Student: The target is a bacterial acyl carrier protein: MSVDTKVKDILLEILDIKEEDIVPTATFIDDLGATSIDLVEIFTAFENTFNVRIDSQAGGKVKTVQDAIDLVQAALTQKGAAS

The starting nanobody, numbered sequentially rather than by an antibody scheme, is: QVQLQESGGGLVQAGGSLRLSCAASGTTRGRRTYGWYRQAPGKEREFVAAINFIYKTDYADSVKGRFTISRDNAKNTVYLQMNSLKPEDTAVYYCAVIVRPRGSSEEETYWGQGTQVTVSS

Tutor: Every structure and binding outcome here comes from computation, not from experiment.

Student: Is binding impaired by isoleucine in place of the nanobody's Arg31 and tyrosine in place of its Arg102?

Tutor: Yes, it is predicted to be. CDR1 and CDR3 each lose a positive charge, which may be unhelpful against so acidic a target. Neither this mutant nor the starting design can be placed reliably on the target, so that is only an inference.

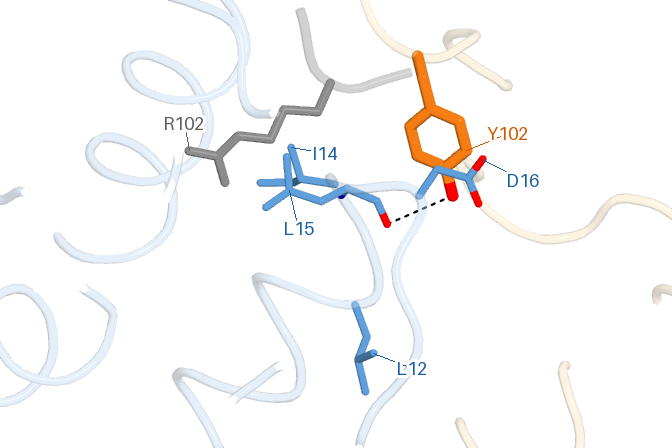
Tyrosine (orange) in place of Arg102 (gray), with target residues Leu12, Ile14, Leu15 and Asp16 (blue) and the old binder laid onto the new pose. In every panel, a dashed line is a polar contact in that particular model; only those that persist from model to model count as bonds in the text.

Student: Do serine in place of Gly30, glutamate in place of Arg32 and tyrosine in place of Phe53 make a better or a worse binder?

Tutor: A worse one, by prediction. CDR1 loses a flexible glycine and has a charge reversed, while the CDR2 ring gains a hydroxyl. No dependable pose emerges to show which matters.

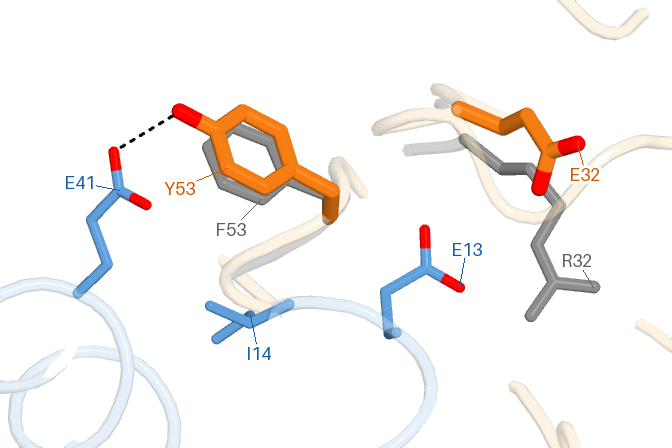
Tyrosine in place of Phe53 and glutamate in place of Arg32, with the target's Glu13, Ile14 and Glu41.

Student: If we put leucine in place of Arg31 and glutamate in place of Tyr55, do we lose affinity?

Tutor: Yes, predicted affinity falls. Both mutations shift the nanobody toward negative charge, which an acidic surface could repel, though the binding geometry remains uncertain.

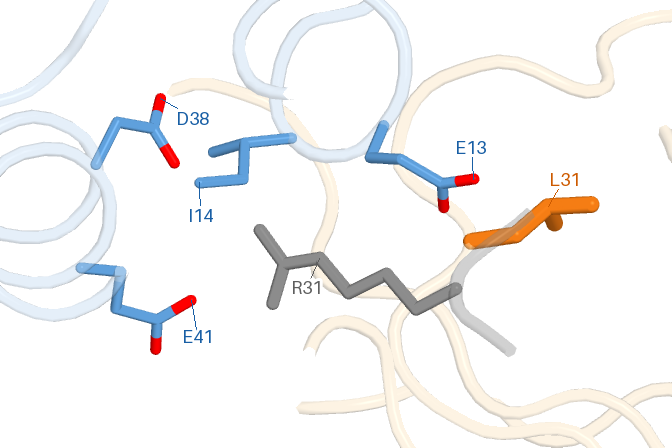
Leucine in place of Arg31, with the target's Glu13, Ile14, Asp38 and Glu41.

Student: Where does a mutant with phenylalanine in place of both Ile54 and Tyr55, and aspartate in place of Ser105, land relative to the best design so far?

Tutor: Below it in the predictions, so the starting design stays. CDR2 now has three phenylalanines in a row and CDR3 an extra acid, but there are no trustworthy contacts to explain the drop.

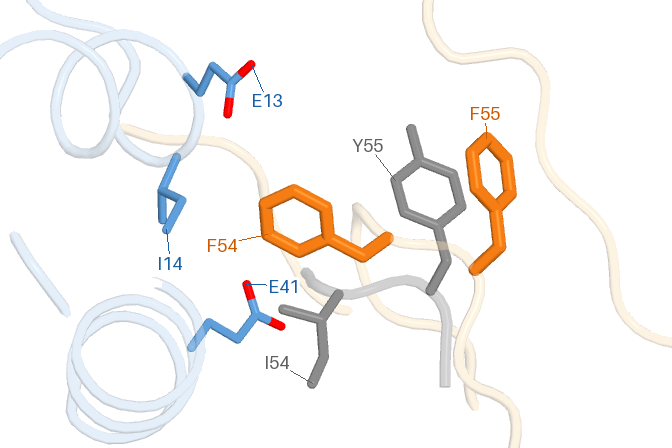
Phenylalanine in place of Ile54 and Tyr55, with the target's Glu13, Ile14 and Glu41 and the old binder laid onto the new pose.

Student: Does binding suffer with methionine in place of Phe53 and leucine in place of Ile54?

Tutor: Yes, modelled binding weakens. Both CDR2 positions stay hydrophobic but change shape, and the nanobody still finds no definite site.

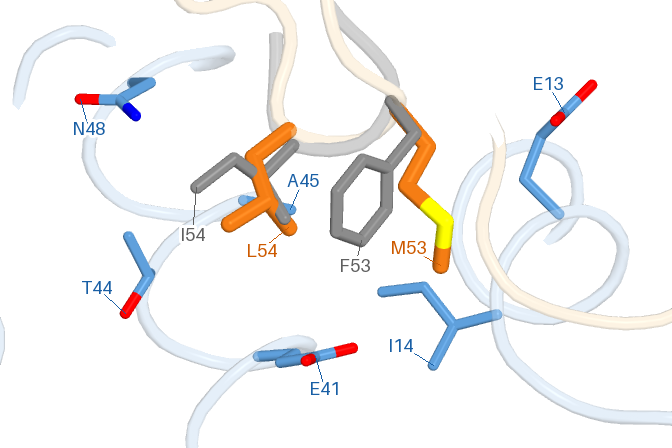
Methionine in place of Phe53 and leucine in place of Ile54, with target residues including Ile14, Glu41 and Ala45.

Student: Is the binder better or worse with just lysine in place of Phe53?

Tutor: It is predicted to be worse. An aromatic ring gives way to a flexible, positive chain. The pose is unresolved, but evidently a positive charge does not help just anywhere.

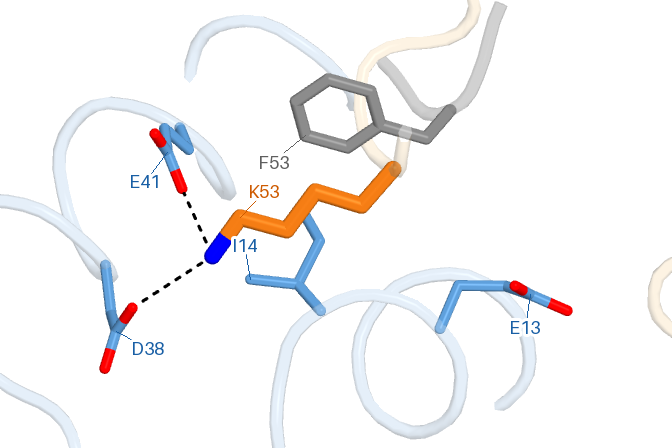
Lysine in place of Phe53, with the target's Glu13, Ile14, Asp38 and Glu41.

Student: Do we lose affinity with tyrosine in place of Arg32 and asparagine in place of Tyr55?

Tutor: Yes, computed affinity drops. CDR1 gives up a charge and CDR2 a large ring, and without a credible complex I cannot tell their effects apart.

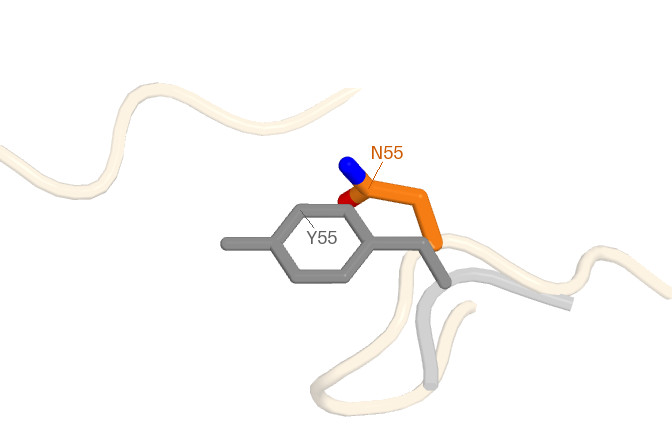
Asparagine in place of Tyr55, with the old binder laid onto the new pose and no target residue near enough to draw.

Student: Where does serine in place of Ile54 land?

Tutor: Below the starting design in predicted binding. Serine is small and polar and offers less surface for packing, a possible cost that the uncertain pose cannot confirm.

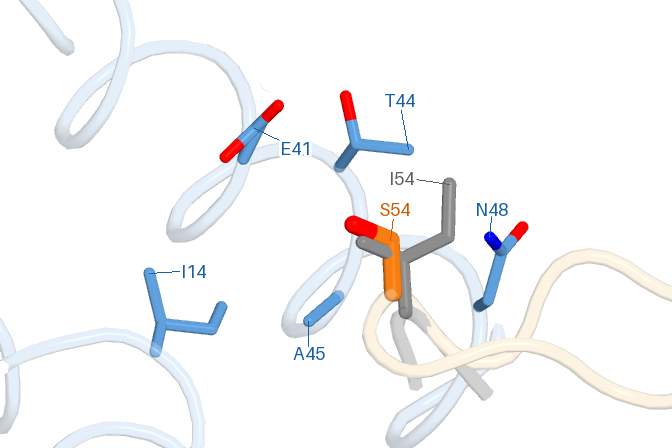
Serine in place of Ile54, with the target's Ile14, Glu41, Thr44, Ala45 and Asn48.

Student: Is binding impaired by proline in place of Arg31 and leucine in place of Arg102?

Tutor: Yes, according to the prediction. The same two arginines go as in the first mutant, and proline also constrains the CDR1 backbone. Again there is no reliable placement to interpret.

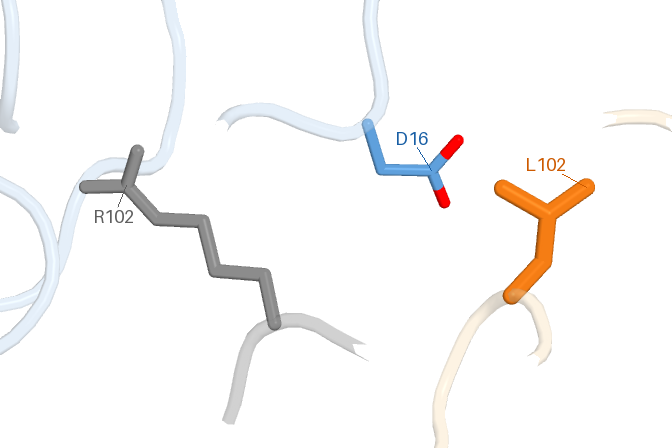
Leucine in place of Arg102, with the target's Asp16 and the old binder laid onto the new pose.

Student: Does threonine in place of Ile54 give a better or a worse binder?

Tutor: A better predicted binder, and it becomes the best design so far. The nanobody now takes up a defined pose, with Thr54 in CDR2 resting against Glu41, Thr44 and Ala45 on a target helix and forming a backbone hydrogen bond to the target's Asn48.

Threonine branches near the backbone like isoleucine, but is smaller and carries a hydroxyl. Since serine fares worse, I infer that this partly polar patch suits the combination of modest size, polarity and a methyl group for packing.

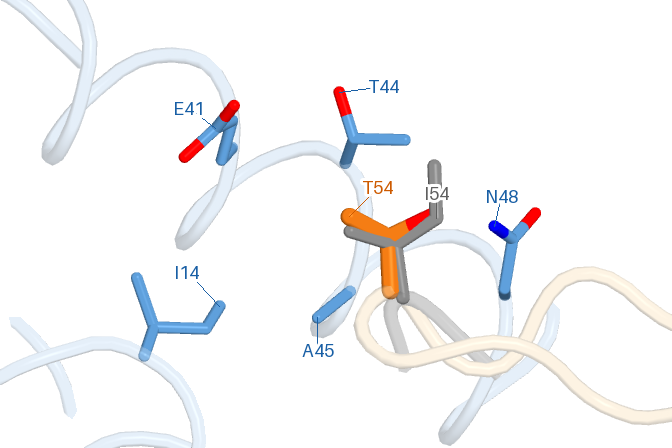
Threonine in place of Ile54, with the target's Ile14, Glu41, Thr44, Ala45 and Asn48.

Student: If we now put histidine in place of Arg31 and tryptophan in place of Thr54, do we lose affinity?

Tutor: Yes, predicted affinity falls steeply, and the defined pose is gone. In the best design so far, Arg31 forms salt bridges with the target's Asp38 and Glu41, which a shorter, mostly neutral histidine is unlikely to maintain. Tryptophan may also be too bulky for the spot threonine occupies. Either mutation could be responsible.

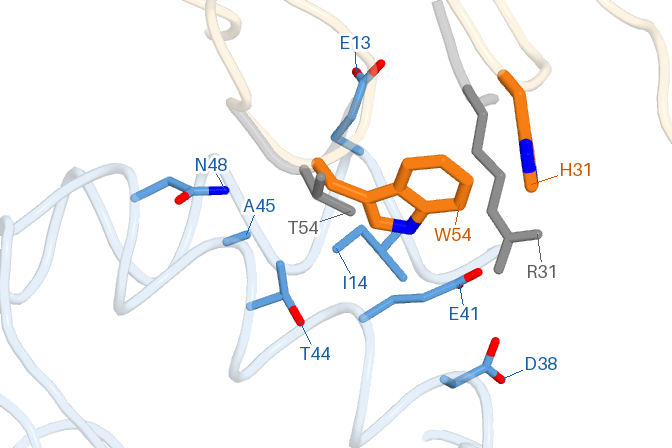
Histidine in place of Arg31 and tryptophan in place of Thr54, laid onto the earlier design's pose, with target residues including Asp38, Glu41 and Thr44.

Student: Where does the mutant with serine in place of Thr28 and tryptophan in place of Tyr55 land?

Tutor: Far above the best design so far in predicted binding, so both mutations are carried forward alongside Thr54. Tyr55 lies against the target's Ile10, whereas Trp55 covers both Ile10 and Glu13. A broader ring can plausibly bury more of the isoleucine and the glutamate's nonpolar stem. Position 28 in CDR1 has no lasting contact before or after, making tryptophan the likelier contributor, though it is not tested alone.

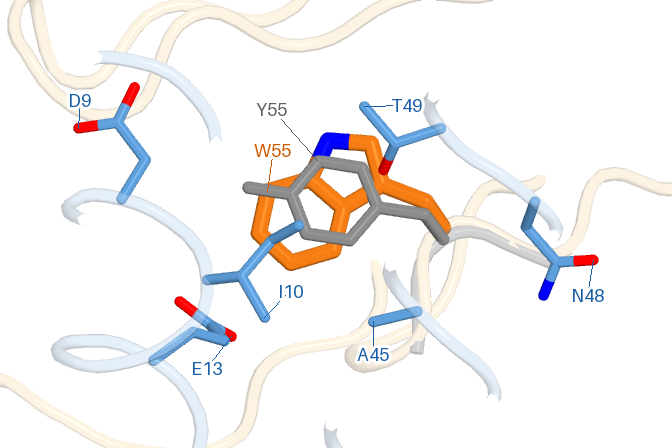
Tryptophan in place of Tyr55, with target residues including Asp9, Ile10 and Glu13.

Student: Is binding impaired by serine in place of Lys56, glutamate in place of Asp58 and serine in place of Ile98?

Tutor: Not at all; it is predicted to be enhanced, and all three join the best design so far. Position 56 in CDR2 only grazes the target's Asn48, as lysine or as serine. Neither position 58 in CDR2 nor 98 in CDR3 engages the target consistently, so the contacts do not explain this gain.

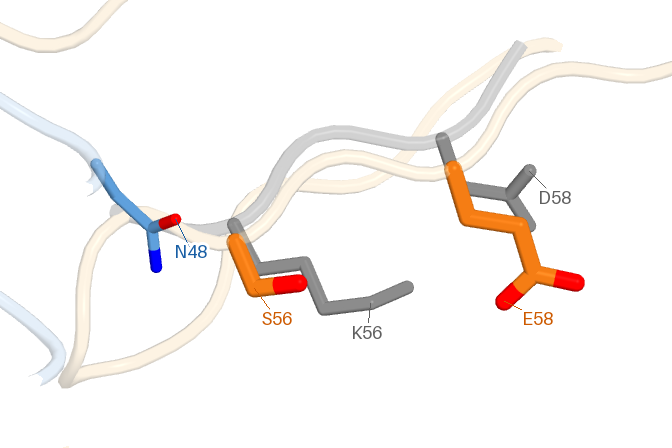
Serine in place of Lys56 and glutamate in place of Asp58, with the target's Asn48.

Student: Is the binder better or worse with aspartate in place of Asn52 and isoleucine in place of Thr54?

Tutor: Worse, as modelled. Ile54 keeps the packing against the target's Glu41 and Ala45 and the backbone hydrogen bond to Asn48, but loses Thr44. The nanobody's Arg102 gains a contact with the target's Asp16, which does not rescue the mutant. This fits a preference for threonine at 54, although the added negative charge at 52 may also count, even with no regular contact there in either design.

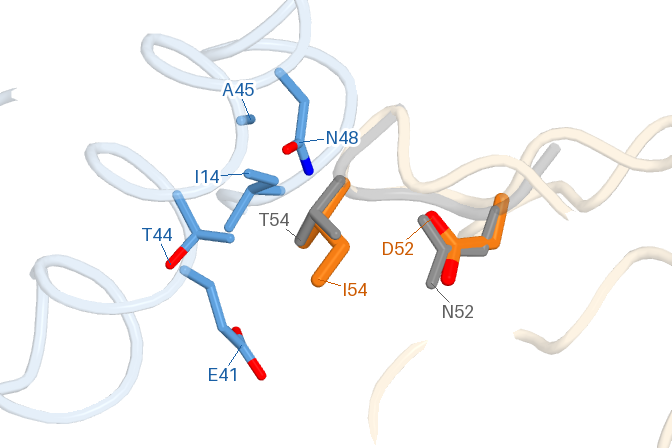
Isoleucine in place of Thr54 and aspartate in place of Asn52, with target residues including Glu41, Thr44 and Ala45.

Student: Do we lose affinity with serine in place of Phe53 and asparagine in place of Ser56?

Tutor: Yes, expected affinity drops sharply, and the nanobody no longer has a clear placement. Phe53 had been lying against the target's Glu13 and Glu41, while Ser56 merely brushed its Asn48. Losing the ring is therefore the more plausible cause, though the two mutations come together.

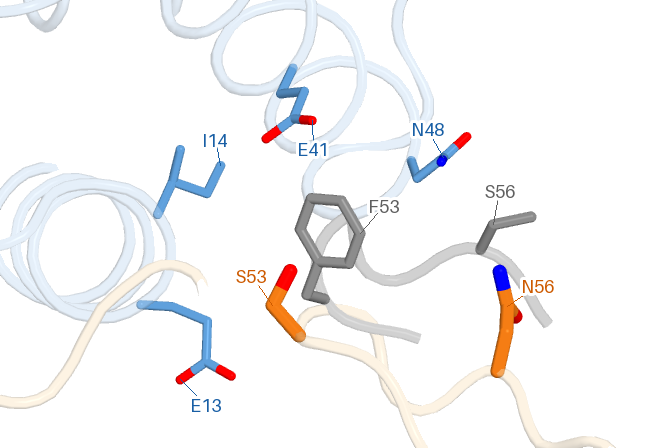
Serine in place of Phe53 and asparagine in place of Ser56, with the target's Glu13, Ile14, Glu41 and Asn48.

Student: Where do lysine in place of Arg31, histidine in place of Arg32 and phenylalanine in place of Trp55 leave us?

Tutor: Far below the best design so far in computed binding. Arg31 bridges to the target's Asp38 and Glu41 and hydrogen-bonds to its Ile14 backbone; Lys31 retains the Glu41 bridge but only leans on Ile14. His32 keeps Arg32's backbone hydrogen bond to the target's Glu13 but not its salt bridge. Phe55 leaves the target's Ile10 and Glu13 and just skims Asn48 and Thr49.

Elsewhere, the nanobody's Asn73 loses its contact with the target's Asp9, and Arg102 its salt bridge to the target's Asp38. Mutations that look conservative can together loosen much of an interface, and no single one can be blamed here.

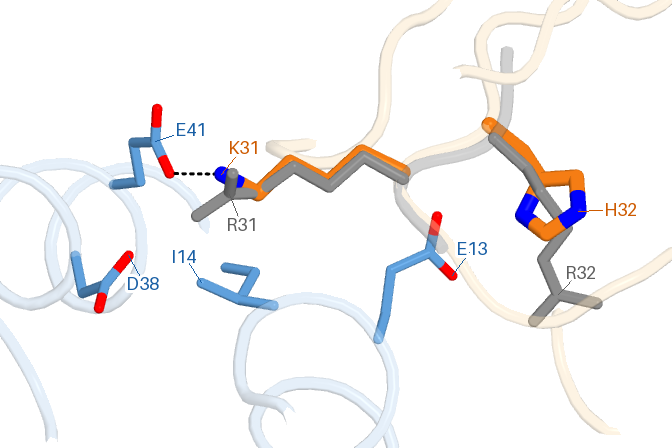
Lysine in place of Arg31 and histidine in place of Arg32, with the target's Glu13, Ile14, Asp38 and Glu41.

Student: Is binding impaired by tyrosine in place of Arg31 alone?

Tutor: Yes, the predicted loss is large. Tyr31 makes only a glancing contact with the target's Glu13, and arginine's salt bridges and hydrogen bond disappear. CDR2 shifts too: Phe53 trades the target's Glu41 for Ile14 and Ala45, and Thr54 trades the target's Glu41 and Thr44 for Thr49. This suggests that arginine, with its positive charge and several hydrogen-bond donors, also holds the neighboring loop in position on the target.

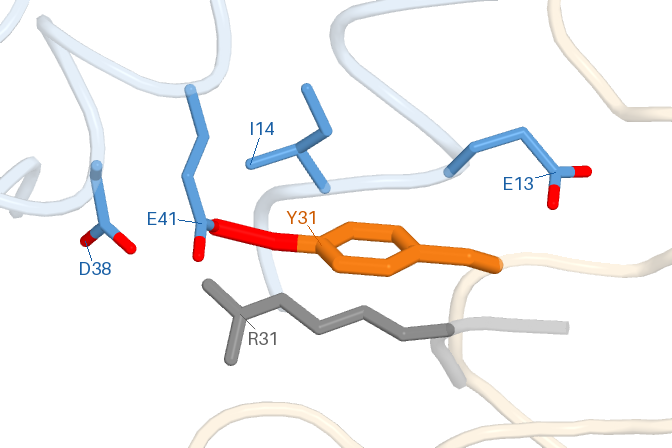
Tyrosine in place of Arg31, with the target's Glu13, Ile14, Asp38 and Glu41.

Student: Do serine in place of Gly30 and glutamate in place of Arg31 make a better or a worse binder?

Tutor: A far worse one in the predictions, with no convincing pose. Gly30 has only a faint contact with the target's Glu13 to lose. Glutamate at 31, however, would face the target's Asp38 and Glu41, so repulsion is a likely explanation, though the loss of glycine's flexibility may contribute.

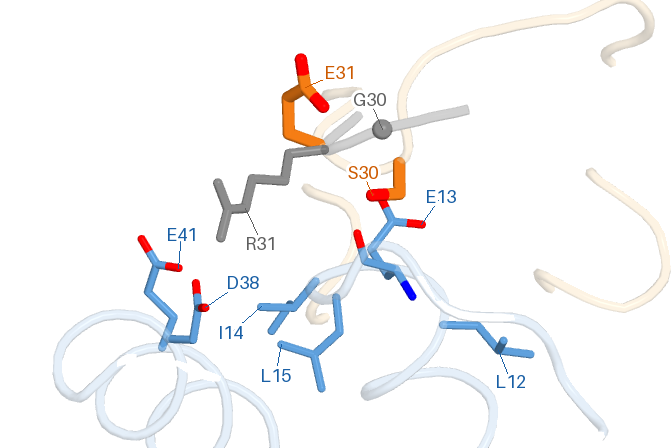
Glutamate in place of Arg31 and serine in place of Gly30, laid onto the earlier design's pose, with target residues including Glu13, Asp38 and Glu41.

Student: If we put isoleucine in place of Phe53, do we lose affinity?

Tutor: Yes, modelled affinity falls a long way, and this one mutation leaves the pose undefined. Isoleucine is hydrophobic too, so the packing against the target's Glu13 and Glu41 probably depends on phenylalanine's size and flat shape.

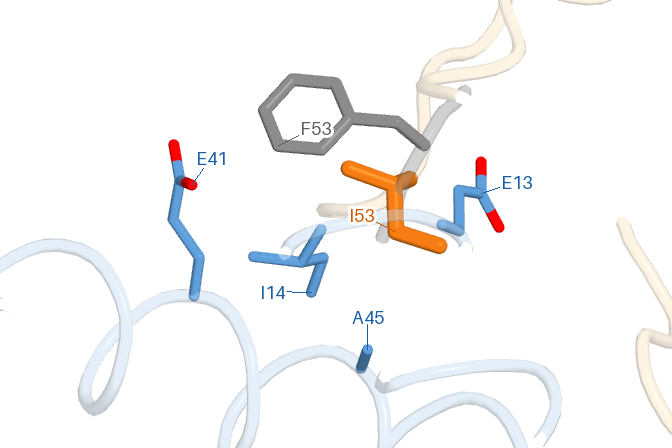
Isoleucine in place of Phe53, with the target's Glu13, Ile14, Glu41 and Ala45.

Student: Which design is best overall?

Tutor: The one with serine in place of Thr28, Lys56 and Ile98, threonine in place of Ile54, tryptophan in place of Tyr55 and glutamate in place of Asp58. It is predicted to bind far better than the start, with moderate confidence in its interface.

Its sequence is: QVQLQESGGGLVQAGGSLRLSCAASGTSRGRRTYGWYRQAPGKEREFVAAINFTWSTEYADSVKGRFTISRDNAKNTVYLQMNSLKPEDTAVYYCAVSVRPRGSSEEETYWGQGTQVTVSS

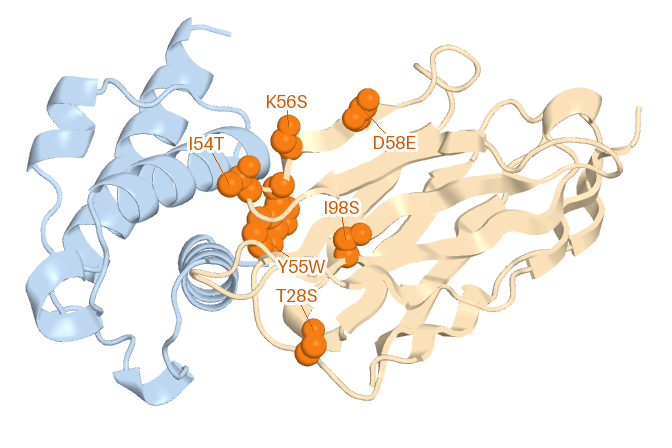
The whole final complex, with the target pale blue, the nanobody pale orange and the side chains that differ from the start as orange spheres.

Student: What does this target want from a binder?

Tutor: The predictions favor arginines facing the acidic side chains of its helices. The nanobody's Arg31 has the strongest support, pairing with the target's Asp38 and Glu41 and bonding to its Ile14 backbone. Arg32 and framework Arg71 pair with the target's Glu13, and Arg102 with its Asp38, while framework Asn73 touches the target's Asp9 and hydrogen-bonds to Glu13. None of those four is mutated on its own.

In CDR2, the predictions favor closely fitted packing: phenylalanine at 53 against the target's Glu13 and Glu41, a compact threonine at 54 against its Glu41, Thr44 and Ala45, and probably a broad tryptophan at 55 over its Ile10 and Glu13. They argue against removing or reversing the charge at 31, giving up the ring at 53, or going smaller or bulkier than threonine at 54, and against assuming that a chemically similar side chain will do the same job.